Shaping a nanobody against a SUKH-3 immunity protein

The surface this nanobody covers is a patchwork of helix, strand and loop on a SUKH-3 immunity protein from Bacillales. It is rich in aspartates and glutamates, with tyrosines and methionine among them.

The target sequence is: MDKFSKETVRILTESGWYSGRRSDITRTSDFLQSKGYQLFPCVADVISEFGGIKYSFTRPNGDKDSFYINPEEAYGDYYEKEDFEEIEMRVNESLIAIGQARDDNMMMFMSESGKIFGEMGYYLVKFGDDIYEALDTLCLVLPGEEIE

The starting nanobody is: QVQLVESGGGLVQAGGSLRLSCAVSGRTDLVRSMGWFRQAPGKEREFVATIRWSDGSTLYADSVKGRFTISRDTAKNMVFLQMNSLKIEDTALYYCAVSTGRGSLLHTNERFYRYWGQGTQVTVSS

Predicted structure:
């Protein structure tokens, strides 16, 4: 609770989250292993608490925005582990895609250390040092920290 | 990996026309939109036009609206830029670019395009 702003709690609660939420992660874990990953403990925790959460909204300026946490949906049948090696080199950490953000324009990644990044083209941004900070950034429509 | 090759540039008199082509190869399943950008000597690269791959929706820079038309051939994995009523200020190196974002927005900022061609020179003379 104290890890989120009041607005973020409202948004997540409306989207099906609650404090202490845990989901069965077996299907998602099997999916990621089939893509060649060794699952990070922090990713397992995020999928367990937030897996399936999806929020779409319209910004005050009329732009569509959204995010979701669902690795299977994020990868689809389009992306492989190797597609993101360049980004891993830029942040110097292994990454797993956990969802998409910004009206599905950004792949959203979690690093082994728990940092959350968004990537669109050469544009790379850190949303937070953990999922709680990142969800607050996304829900409050704050800019992330751009990574060169 | 997506590879892009532009063609169709050249020297043309003001008021004339050129048609640029961009052939896309490799992981073409990743293409969601394609754009044209241009860079004149000593200037920053600027947006020209973009097209959504799924439905053909377009967006143009104000400086080219009404004179340039972007189009695509999804079967041949090509994008085109028809440039009419060319002006001296249209002289630039023209790049095609691919965005892989699945969202509905058409992007004018070059940073949102992951893959780029080498560019083709368009020179407009008086």
């Amino acid at each position: 609770m104290d890890k989120f702003s009041k607005e973020t709690v409202r948004i997540l609660t409306e989207s099906g989250w609650y404090s202490g939420r845990r989901s069965d992660i077996t299907r998602t874990s099997d999916f990621l292993q089939s893509k060649g990953y060794q699952l990070f403990p922090c990713v397992a925790d995020v999928i367990s608490e937030f897996g399936g959460i999806k929020y779409s909204f319209t910004r005050p300026n009329g732009d569509k925005d959204s995010f979701y946490i669902n690795p299977e949906e994020a990868y689809g049948d389009y992306y492989e582990k190797e597609d993101f090696e360049e980004i891993e080199m830029r942040v110097n950490e292994s990454l797993i895609a956990i969802g998409q953000a910004r009206d599905d324009n950004m792949m959203m990644f979690m690093s082994e250390s728990g940092k959350i990044f968004g990537e669109m083209g050469y544009y790379l941004v850190k949303f937070g040092d953990d999922i709680y900070e990142a969800l607050d950034t996304l829900c409050l429509v704050l800019p992330g920290e751009e990574i060169e | 990996q997506v590879q892009l090759v532009e063609s169709g540039g050249g020297l043309v008199q003001a008021g004339g026309s050129l048609r640029l082509s961009c052939a896309v190869s490799g992981r073409t399943d990743l293409v969601r939109s394609m754009g044209w950008f241009r860079q004149a000597p000593g200037k920053e690269r600027e947006f020209v036009a973009t097209i959504r791959w799924s439905d053909g929706s377009t967006l143009y820079a104000d400086s080219v609206k009404g004179r340039f038309t972007i189009s695509r051939d999804t079967a041949k994995n090509m994008v085109f830029l028809q440039m009419n009523s060319l002006k001296i200020e249209d002289t630039a190196l023209y790049y095609c670019a691919v965005s892989t974002g699945r969202g509905s927005l058409l992007h004018t900022n070059e940073r949102f395009y992951r893959y780029w061609g080498q560019g083709t020179q368009v020179t407009v003379s008086s």

Numbering runs sequentially along each chain, without an antibody scheme. Every structure and every effect on binding here is a computational judgement of a modelled interface, and none is measured. Each variant is built on the current lead and compared with it.

The first variant combines R27→Y in CDR1 with G101→H in CDR3. The starting nanobody has no reliable placement on the target, so neither old residue has known partners. The variant is predicted to bind more weakly. Its placement is also uncertain, leaving no structural explanation.

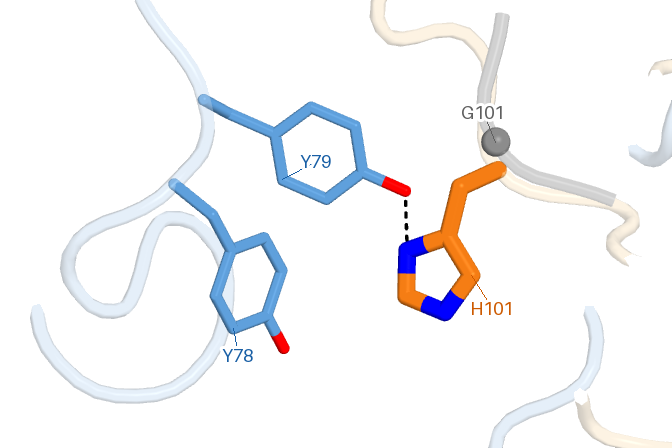
G101→H near target Y78 and Y79, with the old binder laid onto the new pose, the old side chain gray, the new one orange and target residues blue. Dashes in these pictures mark polar contacts in a single prediction; the text follows the consensus of the predictions, so the two can differ.

Next come R102→L and G103→S, at CDR3 neighbours with no assignable contacts. This pair is predicted to be deleterious. It removes a positive charge and a flexible glycine, but without a settled pose neither can be blamed.

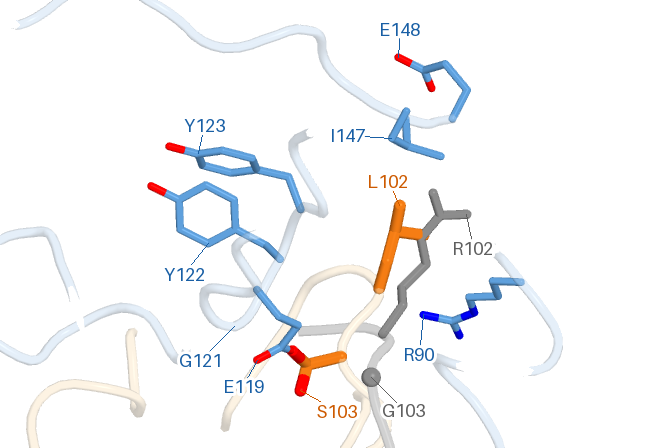
R102→L and G103→S near target E119, Y122 and Y123, with the old binder laid onto the new pose.

R27→K and R114→Q replace arginines in CDR1 and CDR3 whose partners are unknown. The result is a poorer predicted binder, still not reliably docked. Losing a positive charge may be costly against an acidic target.

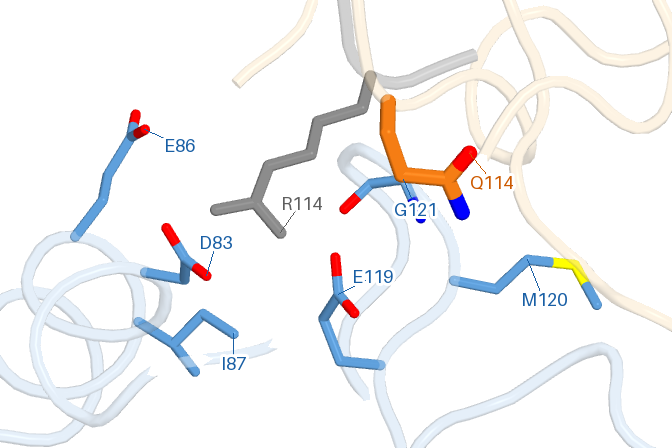
R114→Q near target D83, E86 and E119.

G103→D alone puts an acid at the binder's still unplaced glycine. Binding is predicted to weaken, and the pose stays uncertain. Charge repulsion is conceivable, as is reduced backbone freedom.

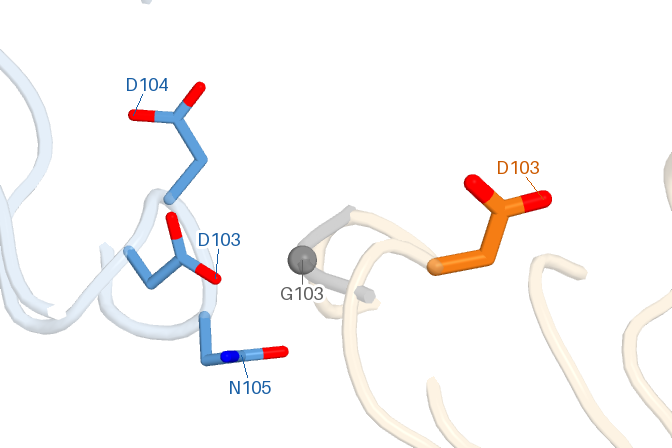
G103→D near target D103, D104 and N105.

G103→N puts a neutral side chain of similar size at the same position. It too is predicted to bind more weakly, with no dependable contacts. Charge alone therefore seems insufficient to explain both results, and the loss of glycine may matter.

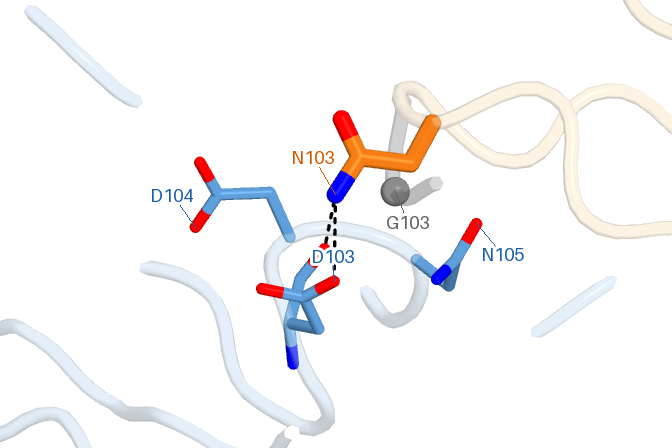
G103→N near target D103, D104 and N105.

G103→P comes with Y113→L, another CDR3 position without known partners. The combination is a poorer predicted binder and remains unplaced. Proline may stiffen the loop unfavorably, though its effect cannot be separated from losing the tyrosine.

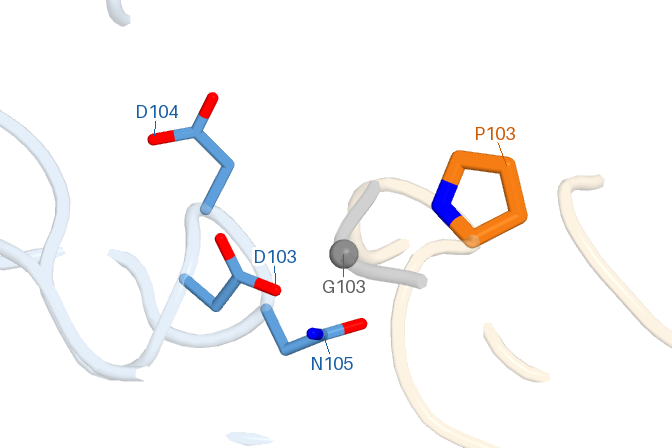
G103→P near target D103, D104 and N105.

L30→I in CDR1 and F112→L in CDR3 exchange hydrophobic residues whose contacts are undefined. Together they are predicted to be deleterious. No trustworthy pose emerges to say why, and the starting sequence remains the current lead.

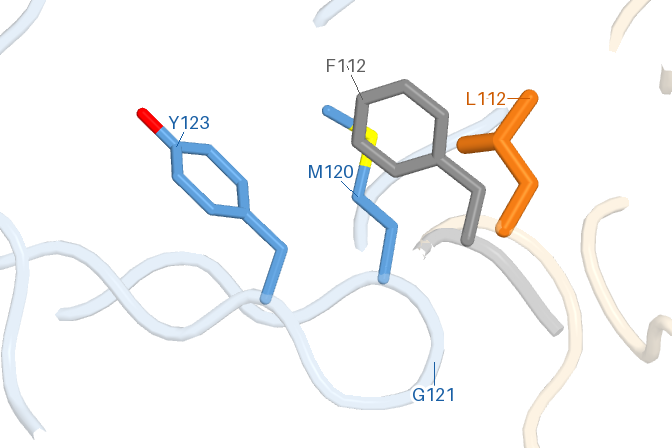
F112→L near target M120, G121 and Y123.

L105→G and H107→L alter the middle of CDR3, where neither old residue has an established partner. This variant is predicted to bind far more tightly and becomes the current lead, now with a credible pose. Binder G105 only grazes target D103, and binder L107 only grazes target N105. Such light contacts hardly explain the gain. Perhaps the changes together let the loop settle so that its other residues can engage.

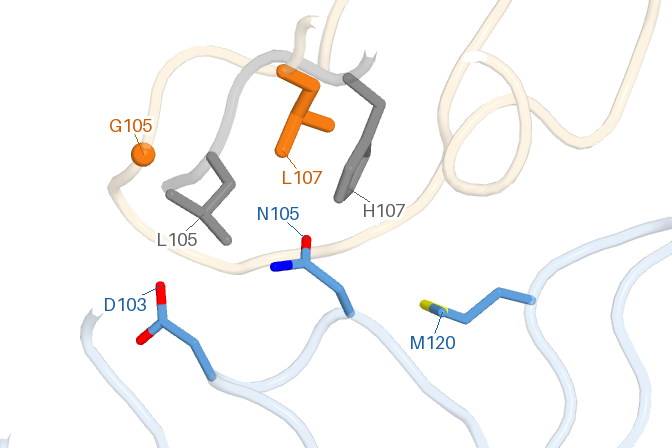
L105→G and H107→L beside target D103, N105 and M120.

T100→V and S104→H replace two binder hydroxyl groups: T100 hydrogen bonds to target Y79, and S104 to target K64. The variant is a far poorer predicted binder, and the pose becomes unreliable. Valine cannot hydrogen bond through its side chain, and histidine is much bulkier than serine, so either change could be responsible.

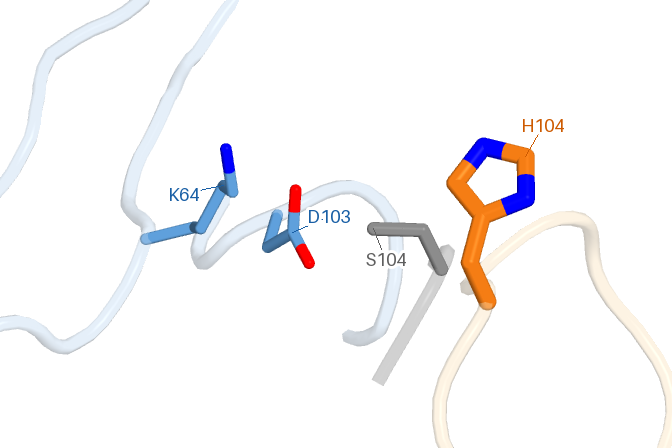
S104→H beside target K64 and D103.

The next variant pairs R102→K with S104→R. Binder R102 hydrogen bonds to the backbone of target E73 and A74, and its own backbone pairs with that of target D104, while binder S104 bonds to target K64. The pair is predicted to bind more weakly. K102 keeps the bonds to E73 and D104 and reaches target Q100, but loses A74. R104 gives up K64 and merely brushes target D103. New backbone bonds from binder G105 to target D103 and N105, and packing of binder L106 on target D63, do not compensate. Lysine may be a poor substitute for arginine's broad hydrogen bonding group, or a positive charge may sit badly near K64.

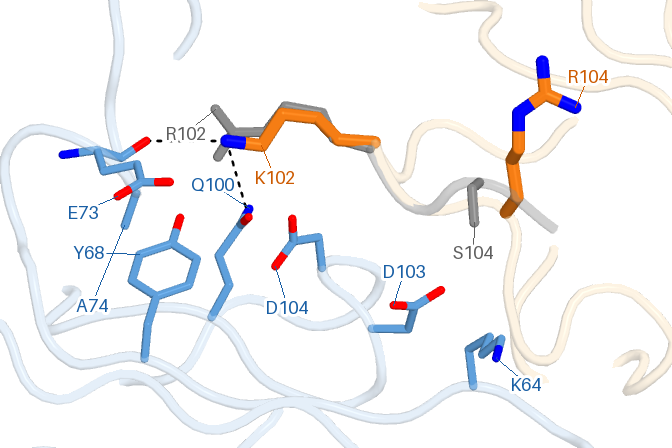
R102→K and S104→R among target K64, E73, A74, Q100, D103 and D104.

R102→P changes only that arginine, with its bonds to the backbone of target E73, A74 and D104. The predicted effect is strongly deleterious, and the nanobody no longer docks convincingly. Proline has neither the long donor side chain nor a backbone NH, and it restricts the loop, so the position probably needs some of what arginine supplies.

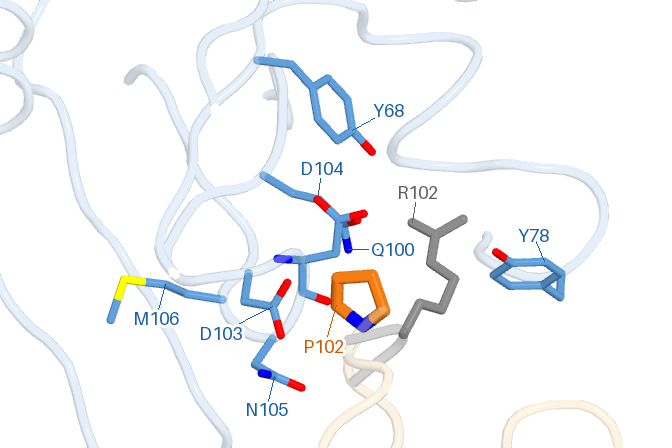
R102→P near target Y68, Q100 and D104, with the variant laid onto the earlier design's pose.

R27→K now appears with R111→K. Binder R27 bonds to the backbone of target Y78 and forms a salt bridge with target D83, while binder R111 packs against target Y123 and pairs with target E146. The variant is predicted to bind more tightly, and both changes are carried forward. K27 keeps Y78 but loses D83. K111 keeps its predecessor's contacts, adding a salt bridge to target E148 and backbone bonds with target Y122 and Y123. Elsewhere, binder D29, R102 and L107 gain packing on target Y78, D104 and M120 respectively, while binder R102 lets go of target A74 and binder F112 of target N105. A closer fit around K111 is a plausible cause, though neither change is tested alone.

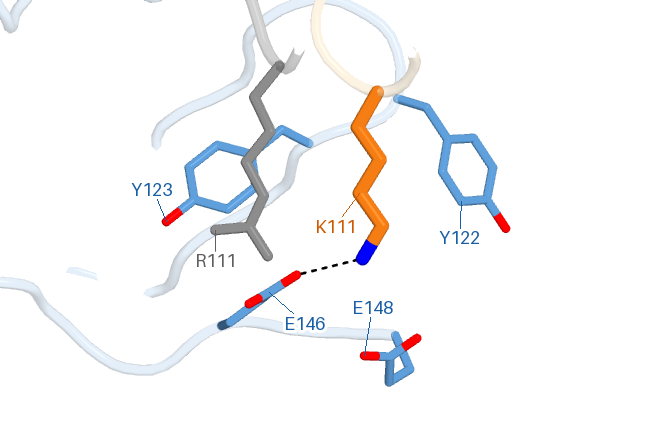
R111→K beside target Y122, Y123, E146 and E148.

G103→R replaces a binder glycine whose backbone hydrogen bonds to target N105. Binding is predicted to be much weaker. The arginine retains that bond and even packs against N105, so the contacts do not explain the loss. With acidic, neutral and basic replacements all faring worse, the likeliest reading is that the loop needs glycine's small size or backbone freedom here.

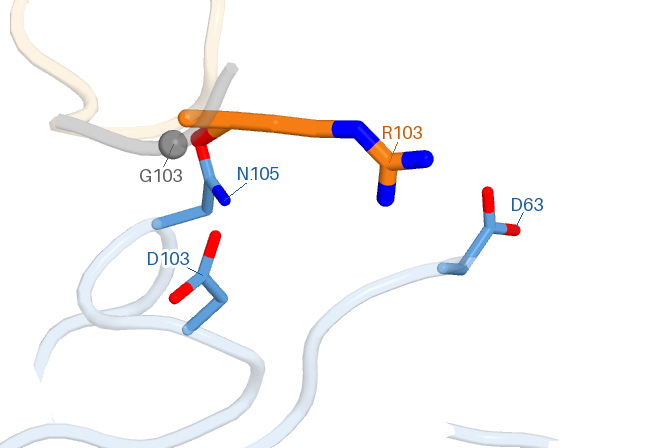
G103→R beside target D63, D103 and N105.

D29→L and G101→N alter a binder aspartate resting on target Y78 and a glycine lightly touching target D104 and N105. The pair is predicted to be neutral and is not kept. L29 still packs on Y78, and N101 packs on target N105 and M120. Binder R102 regains target A74 but loses its packing on D104, while binder G103 trades its bond to N105 for one to the D104 backbone. These gains and losses may simply cancel.

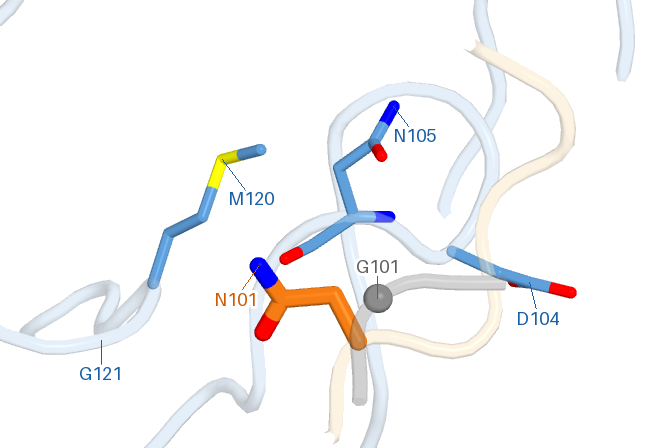
G101→N beside target D104, N105, M120 and G121.

T100→D changes the binder threonine that hydrogen bonds to target Y79. It is predicted to be beneficial and enters the current lead. Aspartate keeps the hydrogen bond and also packs against Y79. Nearby, binder R102 recovers the backbone of target A74, and binder G103 and S104 gain bonds to target D103. A carboxylate is a good acceptor for a tyrosine hydroxyl and may steady the loop, so an acid can suit even an acidic target when its immediate partner is a donor.

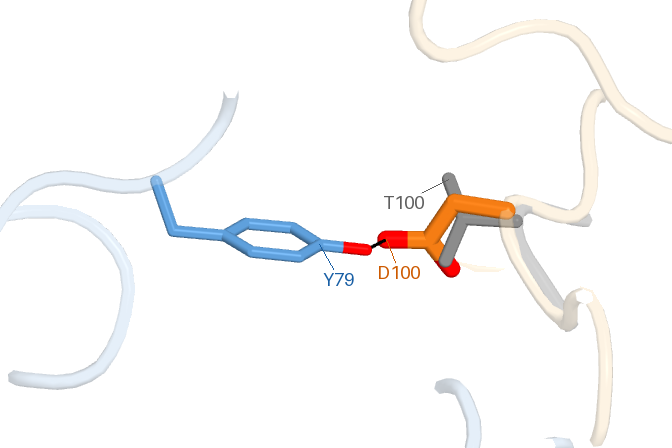
T100→D beside target Y79.

L107→F replaces the binder leucine that packs on target M120. The variant is a better predicted binder, and the change is kept. Phenylalanine lies against both M120 and target N105, and binder R102 gains a hydrogen bond to target Y68, although binder S104 loses one to target D103. The broad ring probably covers this patch more fully, and aromatic rings generally pack well with methionine.

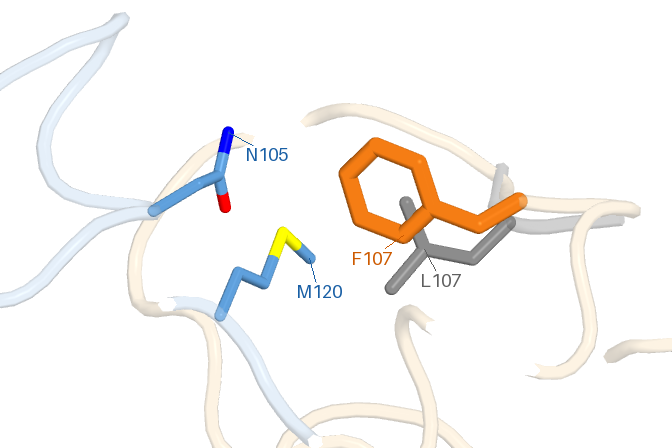
L107→F beside target N105 and M120.

This last lead is the best design overall. It carries R27→K, T100→D, L105→G, H107→F and R111→K, has a confidently modelled interface, and is predicted to bind far more tightly than the starting nanobody.

Its sequence is: QVQLVESGGGLVQAGGSLRLSCAVSGKTDLVRSMGWFRQAPGKEREFVATIRWSDGSTLYADSVKGRFTISRDTAKNMVFLQMNSLKIEDTALYYCAVSDGRGSGLFTNEKFYRYWGQGTQVTVSS

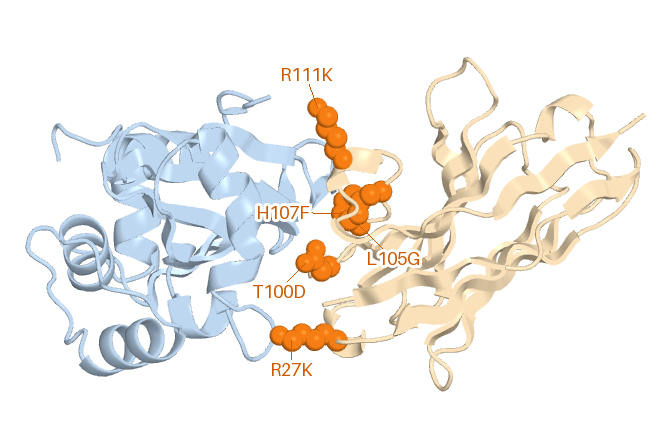
The whole final complex, with the target pale blue, the binder pale orange and side chains that differ from the start shown as orange spheres.

For this target, the predictions favor an interface carried mainly by CDR3. They favor arginine at binder position 102, reaching target Y68, Q100, D104 and the backbone of E73 and A74, and aspartate at 100, facing target Y79. The loop beyond is best left small, with glycine at 103 and serine at 104 offering their backbones to target D103 and N105, and glycine at 105. Phenylalanines at binder 107 and 112 cover the patch formed by target N105, M120 and Y123, while binder K111 pairs with target E146 and E148, and binder R114 with target E119. In support, binder K27, D29 and L30 gather around target Y78 and Y79, and binder Q1 bonds to target D83. The predictions argue most clearly against proline at binder 102 and against replacing glycine 103. Less firmly, since these changes come only in pairs, they discourage other replacements at 102, bulky residues at 104 and a nonpolar side chain at 100.